# Designing a nanobody against a DUF4258 domain-containing protein

The target is a DUF4258 domain-containing protein from Actinomycetes.

Target sequence: MWHHLCYGFEVKIVRTTHFQQEQAADEITESEIALAWMRPELERESQDHPGAVVRTATVPDGSRVTVVGRSSSETLIFITTWRH

Starting nanobody, numbered sequentially along its chain: EVQLVESGGGLVQPGGSLRLSCAASGRSVSILVVGWFRQAPGQEREFVALIIPDDGTPDYSDSAKGRFTISRDNAKNTVYLQMNSLKPEDTGVYFCAAFLEDGELSLYWGQGTQVTVSS

Here is the predicted structure of the unmutated complex.
């Protein structure tokens, strides 16, 4: 839809209540979420959340962070996250 | 609300250099995770480099390491990608992307700038 145009665009990110609870519990920063999503070291389809992708990256303090998200053309839903 | 405008693409011979610019508006690049991605025709968009908001620590893909340098100029609200030792496989549309973390998360993409490496 949008992706073939020469113009810039926004993808809205919706964090579920569960994601926010897990983010707070593991003290995961927005930058760490961005790193896991933008440059994952591991990526696979989620078994527990149909249509979702699991992305894992090492963040600057050396720990690993995983983000599970489901993409549509204009929205990215963040379902859960955790620190390893 | 955040806009990203890429520039600096062009046609260059193998071994040449280009500097890409990503000019941001609406928010300071100092609070964004800013990255460069590229896409060749018929291929998926791939990560090239990013820079984080804190101390500006860069991170690079394997193909970019040693040849490309990402940097941030807060005064000009611009992120740069210096590309050296360019190869034909670097050909593609280069997109700037930013992750905003000001209370809400959003992912913004620029329009892209074409880089063509050809003899």
């Amino acid at each position: 839809m949008w992706h073939h145009l020469c113009y810039g665009f926004e993808v809205k990110i919706v964090r579920t209540t569960h994601f926010q609870q897990e983010q707070a519990a593991d003290e995961i920063t927005e930058s760490e979420i961005a790193l896991a999503w933008m440059r994952p070291e591991l990526e696979r389809e989620s078994q527990d959340h149909p249509g979702a992708v699991v992305r894992t990256a090492t963040v600057p303090d050396g720990s690993r962070v995983t983000v599970v998200g489901r993409s549509s053309s204009e929205t990215l839903i963040f379902i859960t996250t955790w620190r390893h | 609300e955040v806009q990203l405008v890429e520039s600096g693409g062009g046609l260059v011979q193998p071994g040449g250099s280009l500097r890409l610019s990503c000019a941001a508006s609406g928010r300071s690049v100092s609070i964004l995770v800013v990255g460069w991605f590229r896409q060749a025709p018929g291929q998926e968009r791939e990560f090239v480099a990013l820079i984080i908001p804190d101390d500006g620590t860069p991170d690079y893909s394997d193909s970019a390491k040693g040849r490309f340098t990402i940097s941030r100029d807060n005064a000009k609200n611009t992120v740069y990608l210096q590309m050296n030792s360019l190869k034909p496989e670097d050909t593609g549309v280069y997109f700037c992307a930013a992750f905003l973390e000001d209370g809400e998360l959003s992912l913004y993409w620029g329009q892209g700038t074409q880089v063509t490496v050809s003899s």

All structures and outcomes here are computed predictions, and none has been confirmed by experiment.

## CDR3 along the target's strand

The first variant carries G103P in the binder's CDR3, where Gly103 only grazes the target's Arg15. It comes out about level with the starting design in the prediction. Pro103 makes no lasting contact, and the binder's Glu101 loses its hydrogen bond to the backbone of the target's Ser31. The loop appears to tolerate a rigid residue here, but the starting sequence remains the working design.

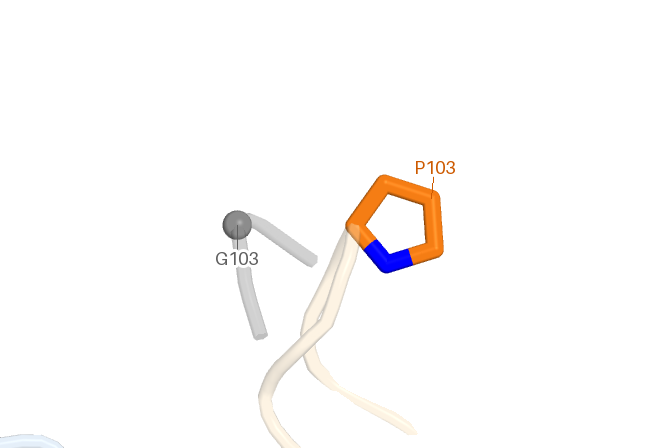
Close-up of G103P, with the old residue gray and the new one orange; target residues, blue in these close-ups, are too distant to appear here. Here and below, any dashes link polar atoms that lie close in one sampled model; some don't hold up in repeat predictions, and the text doesn't count them.

S106T changes a CDR3 serine that rests against the target's Glu10 and forms a hydrogen bond with it. The variant comes out behind in the prediction. Thr106 still touches Glu10, but the hydrogen bond is gone. Threonine also has a hydroxyl, so its extra methyl group may prevent that hydroxyl from pointing toward the glutamate.

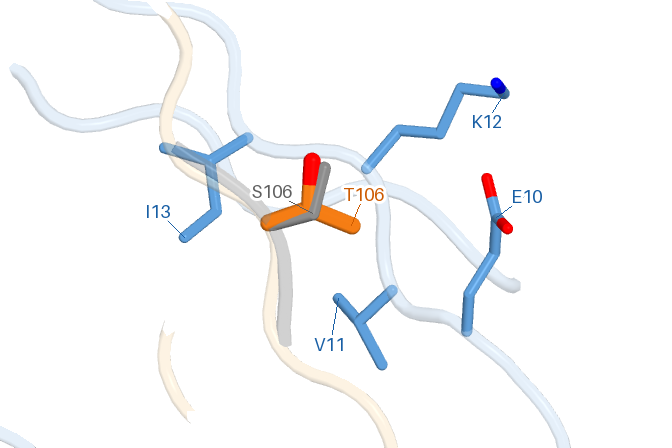
S106T with the target's Glu10, Val11, Lys12 and Ile13.

S106K replaces the same serine with lysine, putting a positive charge beside the target's Glu10. This swap also falls behind in the prediction. Lys106 lies against Glu10 without forming a salt bridge or a hydrogen bond. Elsewhere, the binder's Leu107 gains contact with the target's Val11, while its Val33 loses the target's Ser31. Both swaps at 106 suggest that a well-placed hydrogen bond matters more than a nearby opposite charge.

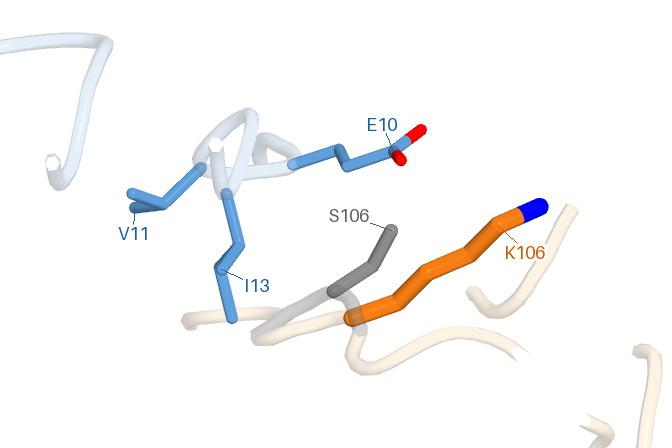
S106K with the target's Glu10, Val11 and Ile13.

L105I alters a CDR3 leucine that reaches the target's Ile13, Arg15, Glu30, Ile33 and Phe78. In the prediction, the variant comes out behind the working design. Ile105 keeps Ile13, Arg15 and Glu30 but loses the hydrophobic Ile33 and Phe78. Isoleucine branches closer to the backbone than leucine, which probably leaves it unable to fill the far end of this pocket.

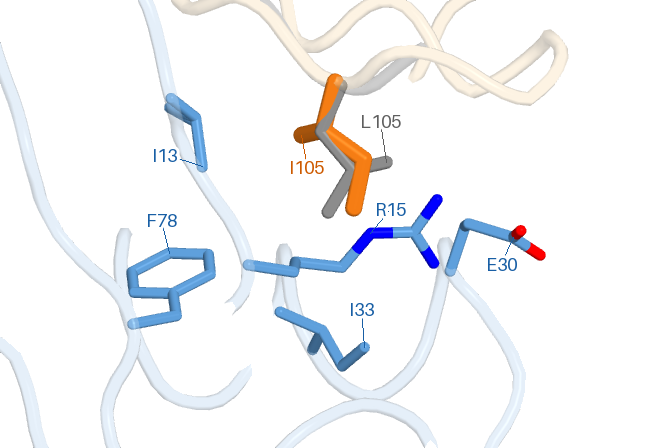
L105I with the target's Ile13, Arg15, Glu30, Ile33 and Phe78.

L107F puts an aromatic ring in place of the binder's Leu107, whose backbone forms a hydrogen bond with the backbone of the target's Val11. The prediction places this variant far behind. It yields no reliable arrangement of the complex, so its contacts cannot be read. A plausible explanation is that the ring is too bulky to fit while the two backbones stay paired.

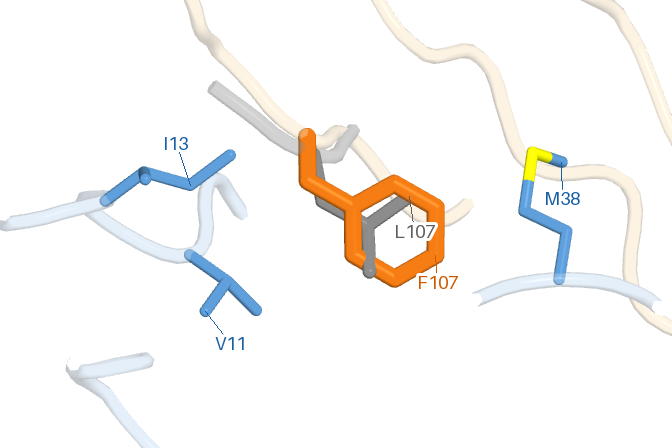
L107F with the target's Val11, Ile13 and Met38.

L107I replaces the same leucine, paired with the target's Val11, with its isomer. This variant comes out ahead in the prediction and becomes the working design. Ile107 keeps the backbone hydrogen bond and adds side-chain contact with the target's Ile13 and Met38, and the binder's Leu105 gains a backbone hydrogen bond to Ile13.

Other contacts shift too: the binder's Phe99 trades the target's Phe78 for Glu30, its Val33 loses Met38, and its Glu101 loses the bond to the Ser31 backbone. Beta-branched residues favor an extended backbone, so isoleucine may both steady the strand pairing and fit the neighboring hydrophobic surface better.

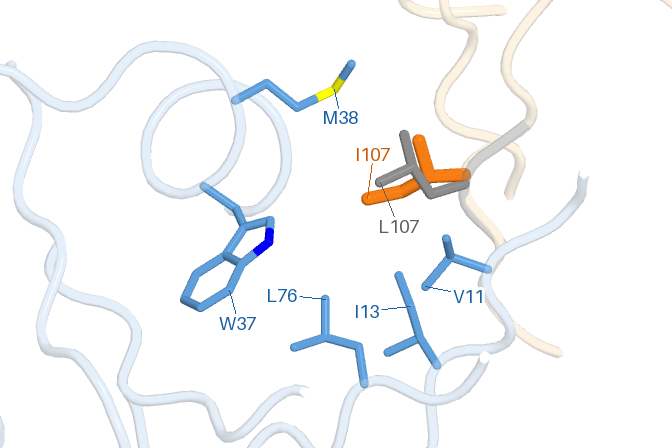
L107I with the target's Val11, Ile13, Trp37, Met38 and Leu76.

G103N returns to the CDR3 glycine that brushes the target's Arg15. The variant comes out far behind in the prediction, with no dependable binding mode. The contacts do not explain this. Since proline was tolerated here, albeit before L107I, a simple need for glycine's flexibility is an unlikely reason.

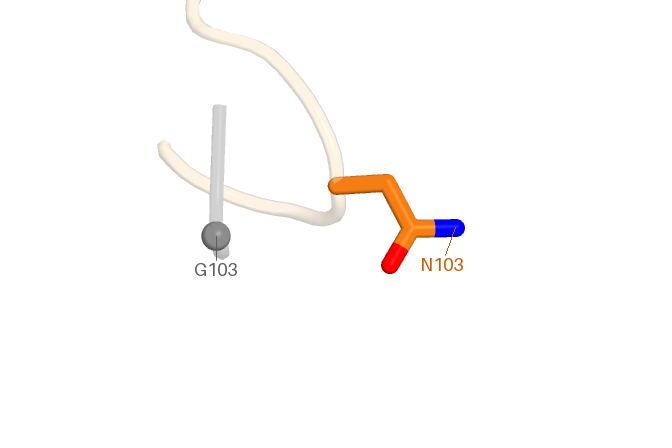
G103N, with no target residue near enough to be drawn.

## CDR1 and CDR2 against the target's helix

V33T adds polarity in CDR1, where the binder's Val33 sits against Ser31 and Ala34 of a target helix. It comes out behind the working design in the prediction. Thr33 retains only Ala34, and the binder's Leu50 loses contact with the target's Arg39. Threonine is close to valine in shape, so the likely cost is a hydroxyl where a methyl group suits the surface better.

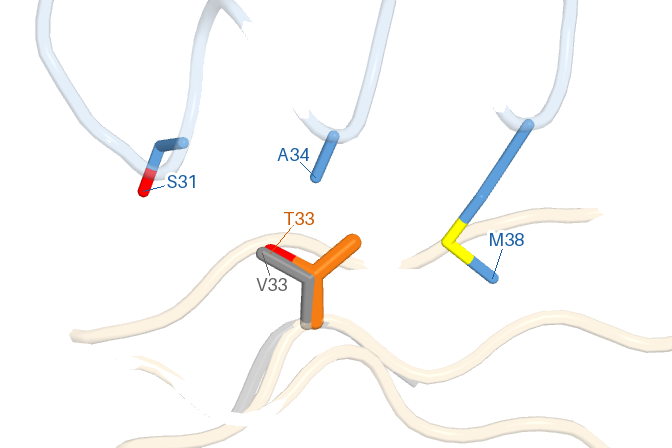
V33T with the target's Ser31, Ala34 and Met38.

In CDR2, L50Y replaces a leucine that lies against the target's Leu35 and Arg39. The prediction puts this variant far behind and cannot place it on the target with confidence. Tyrosine's long, rigid side chain may be too large for the space at the end of the helix.

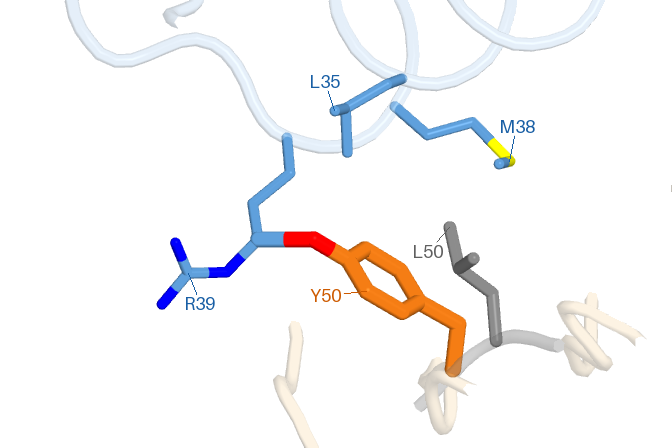
L50Y with the target's Leu35, Met38 and Arg39.

L50E instead gives that leucine's place, beside the target's Leu35 and Arg39, to a negative charge. The variant comes out behind in the prediction. Glu50 touches Arg39 without making a salt bridge, and it loses Leu35. Contacts also rearrange in CDR1 and CDR3, with the binder's Val33 leaving the target's Ser31 and picking up Leu35. Taken with the tyrosine result, this suggests that position 50 needs a medium-sized hydrophobic side chain.

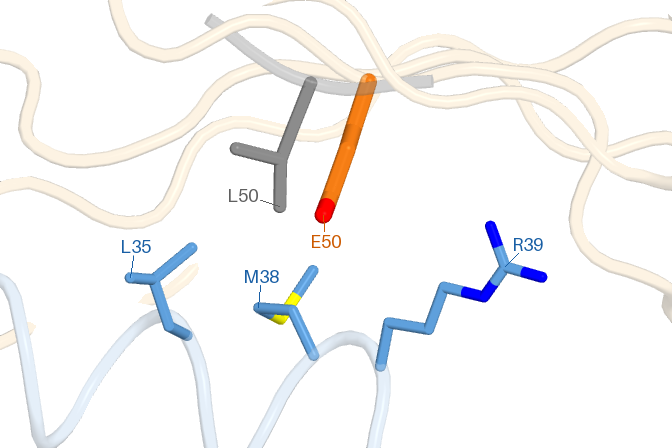
L50E with the target's Leu35, Met38 and Arg39.

## Around the target's Met38 and Arg39

I107G removes the side chain of the binder's Ile107, which contacts the target's Ile13 and Met38 while its backbone pairs with Val11. This variant lands far behind in the prediction, and no trustworthy complex emerges. Glycine could still make the backbone bond, but it offers no side-chain packing and probably loosens the strand. Across the swaps at 107, an aliphatic side chain of intermediate size appears to fit best.

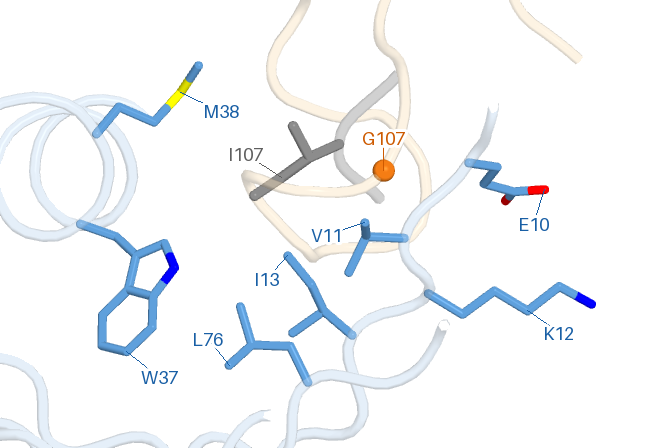
I107G laid onto the earlier design's pose, with target residues including Val11, Ile13, Trp37 and Met38.

A97D changes an alanine at the base of CDR3 that has only a glancing contact with the target's Met38. It comes out far behind in the prediction, without a credible docked structure. Aspartate would bring a charge next to a hydrophobic methionine and might also disturb the base of the loop. Even a residue with little contact may need to stay small and nonpolar.

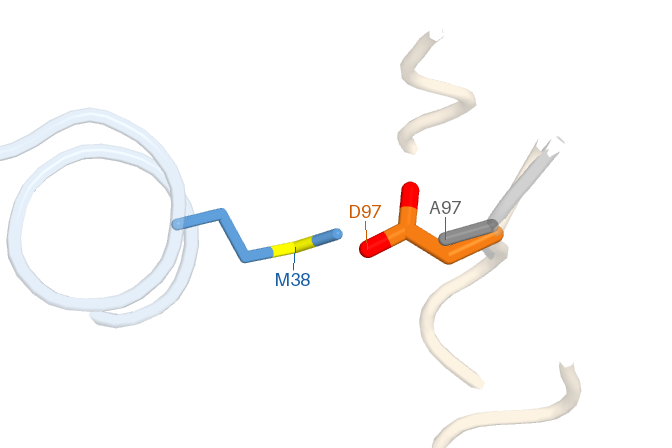
A97D laid onto the earlier design's pose, with the target's Met38.

D59E lengthens a CDR2 aspartate that lies against the target's Arg39 and forms a salt bridge with it. In the prediction the variant falls far behind, and its position on the target is uncertain. The charge is unchanged, so the extra methylene may carry the carboxylate past its partner or crowd its neighbors. With no contacts to inspect, that explanation is tentative.

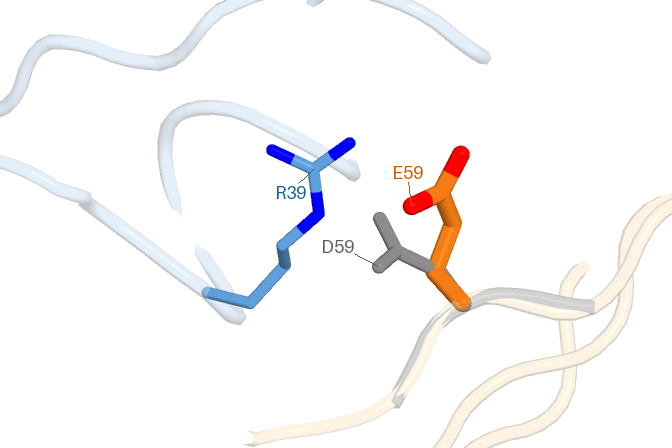
D59E laid onto the earlier design's pose, with the target's Arg39.

## CDR1 near the target's Glu30 and Ser31

V33Q places a longer, polar side chain where the binder's Val33 meets the target's Ser31 and Ala34. The variant comes out far behind in the prediction and has no well-defined complex. Threonine added polarity at about the same size, whereas glutamine adds length as well. Both results fit a close approach to the helix that suits a compact, nonpolar residue.

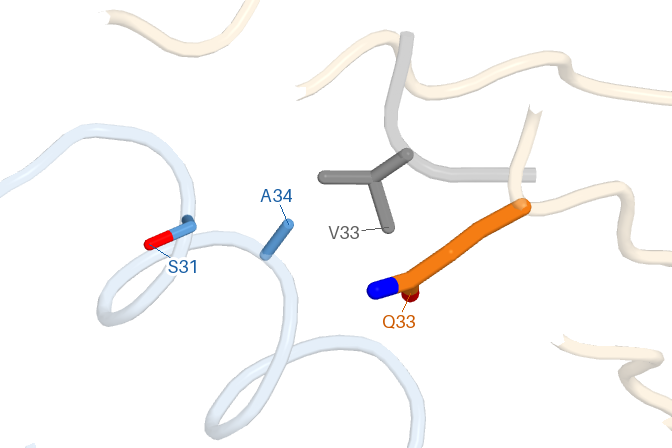
V33Q with the target's Ser31 and Ala34.

S28T adds a methyl group to the binder's Ser28, a CDR1 residue with no consistent target contact. This variant comes out far ahead in the prediction and becomes the working design. Thr28 makes no consistent contact either, but the binder's Leu32 now lies against the target's Glu30, Ser31 and Ala34.

Meanwhile, the binder's Val33 loses the target's Ser31, its Phe99 loses Glu30, and its Glu101 is no longer close to the like charge of Glu30. The benefit therefore seems indirect: threonine may reshape CDR1, bringing Leu32 onto the helix and easing a repulsion. These contributions cannot be separated here.

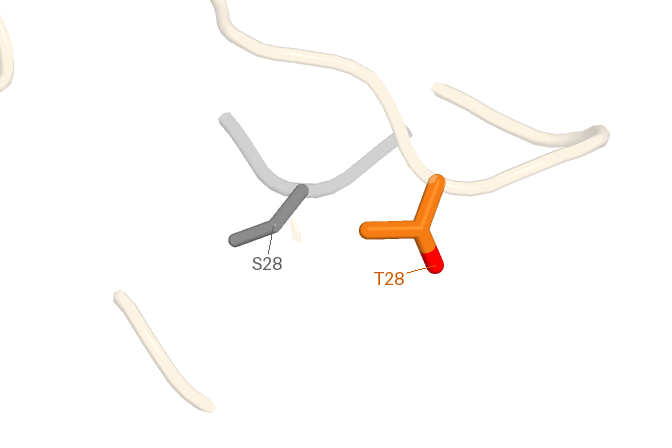
S28T, with the old binder laid onto the new pose and no target residue close enough to be drawn.

L32M exchanges that CDR1 leucine, now against the target's Glu30, Ser31 and Ala34, for unbranched methionine. The prediction leaves this variant far behind the working design. Met32 holds no stable contact with the target. The binder's Tyr60 also loses a backbone hydrogen bond to the target's Arg39, and its Phe99 loses Trp37. New contacts from the binder's Val33, Glu101 and Trp109 do not compensate. Leucine's branched shape probably seats the loop on the helix in a way that flexible methionine cannot.

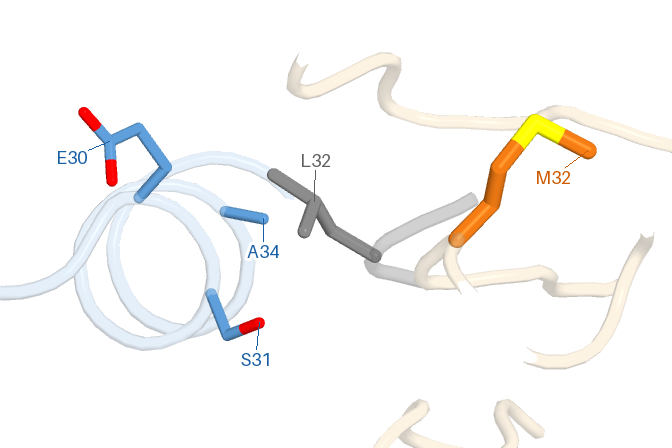
L32M with the target's Glu30, Ser31 and Ala34.

## The resulting complex

The best design overall carries L107I and S28T. It comes out far ahead of the starting nanobody in the prediction, and its interface is modelled with confidence.

Final sequence: EVQLVESGGGLVQPGGSLRLSCAASGRTVSILVVGWFRQAPGQEREFVALIIPDDGTPDYSDSAKGRFTISRDNAKNTVYLQMNSLKPEDTGVYFCAAFLEDGELSIYWGQGTQVTVSS

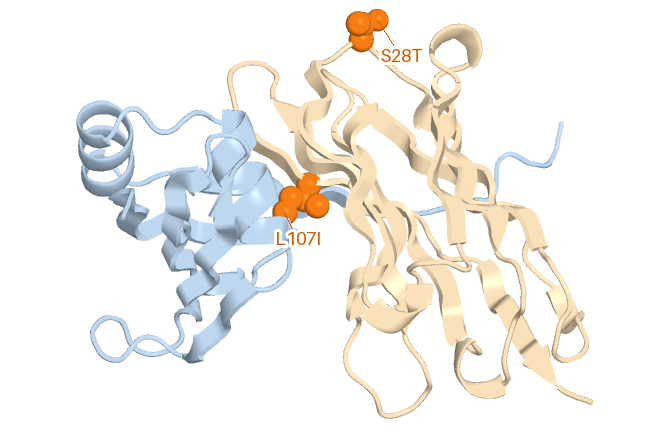
The whole final complex, with the target pale blue, the binder pale orange and the side chains changed by S28T and L107I as orange spheres.

## What this target wants from a binder

The predictions favor a binder that pairs with the target's strand. The backbones of the binder's Leu105, Ile107 and Trp109 bond to the target's Ile13, Val11 and Phe9, respectively. Leucine is preferred at 105 and isoleucine at 107, so the best branching pattern depends on the position. Serine suits 106, where it joins the binder's Tyr108 in hydrogen bonding to the target's Glu10.

On the helix, the predictions favor closely fitted hydrophobic side chains: leucine at binder position 32, valine at 33 and leucine at 50, supported indirectly by threonine at 28. The binder's Phe99, never varied, spans the helix and strand. The target's Arg39 is best met by the short aspartate at 59.

The changes to avoid are aromatic bulk at binder positions 50 and 107, glycine at 107, polar side chains at 33, negative charge at 50 or 97, and asparagine at 103. Even conservative swaps such as L32M and D59E carry a large predicted cost, and matching a nearby target charge brings no predicted gain at 50 or 106.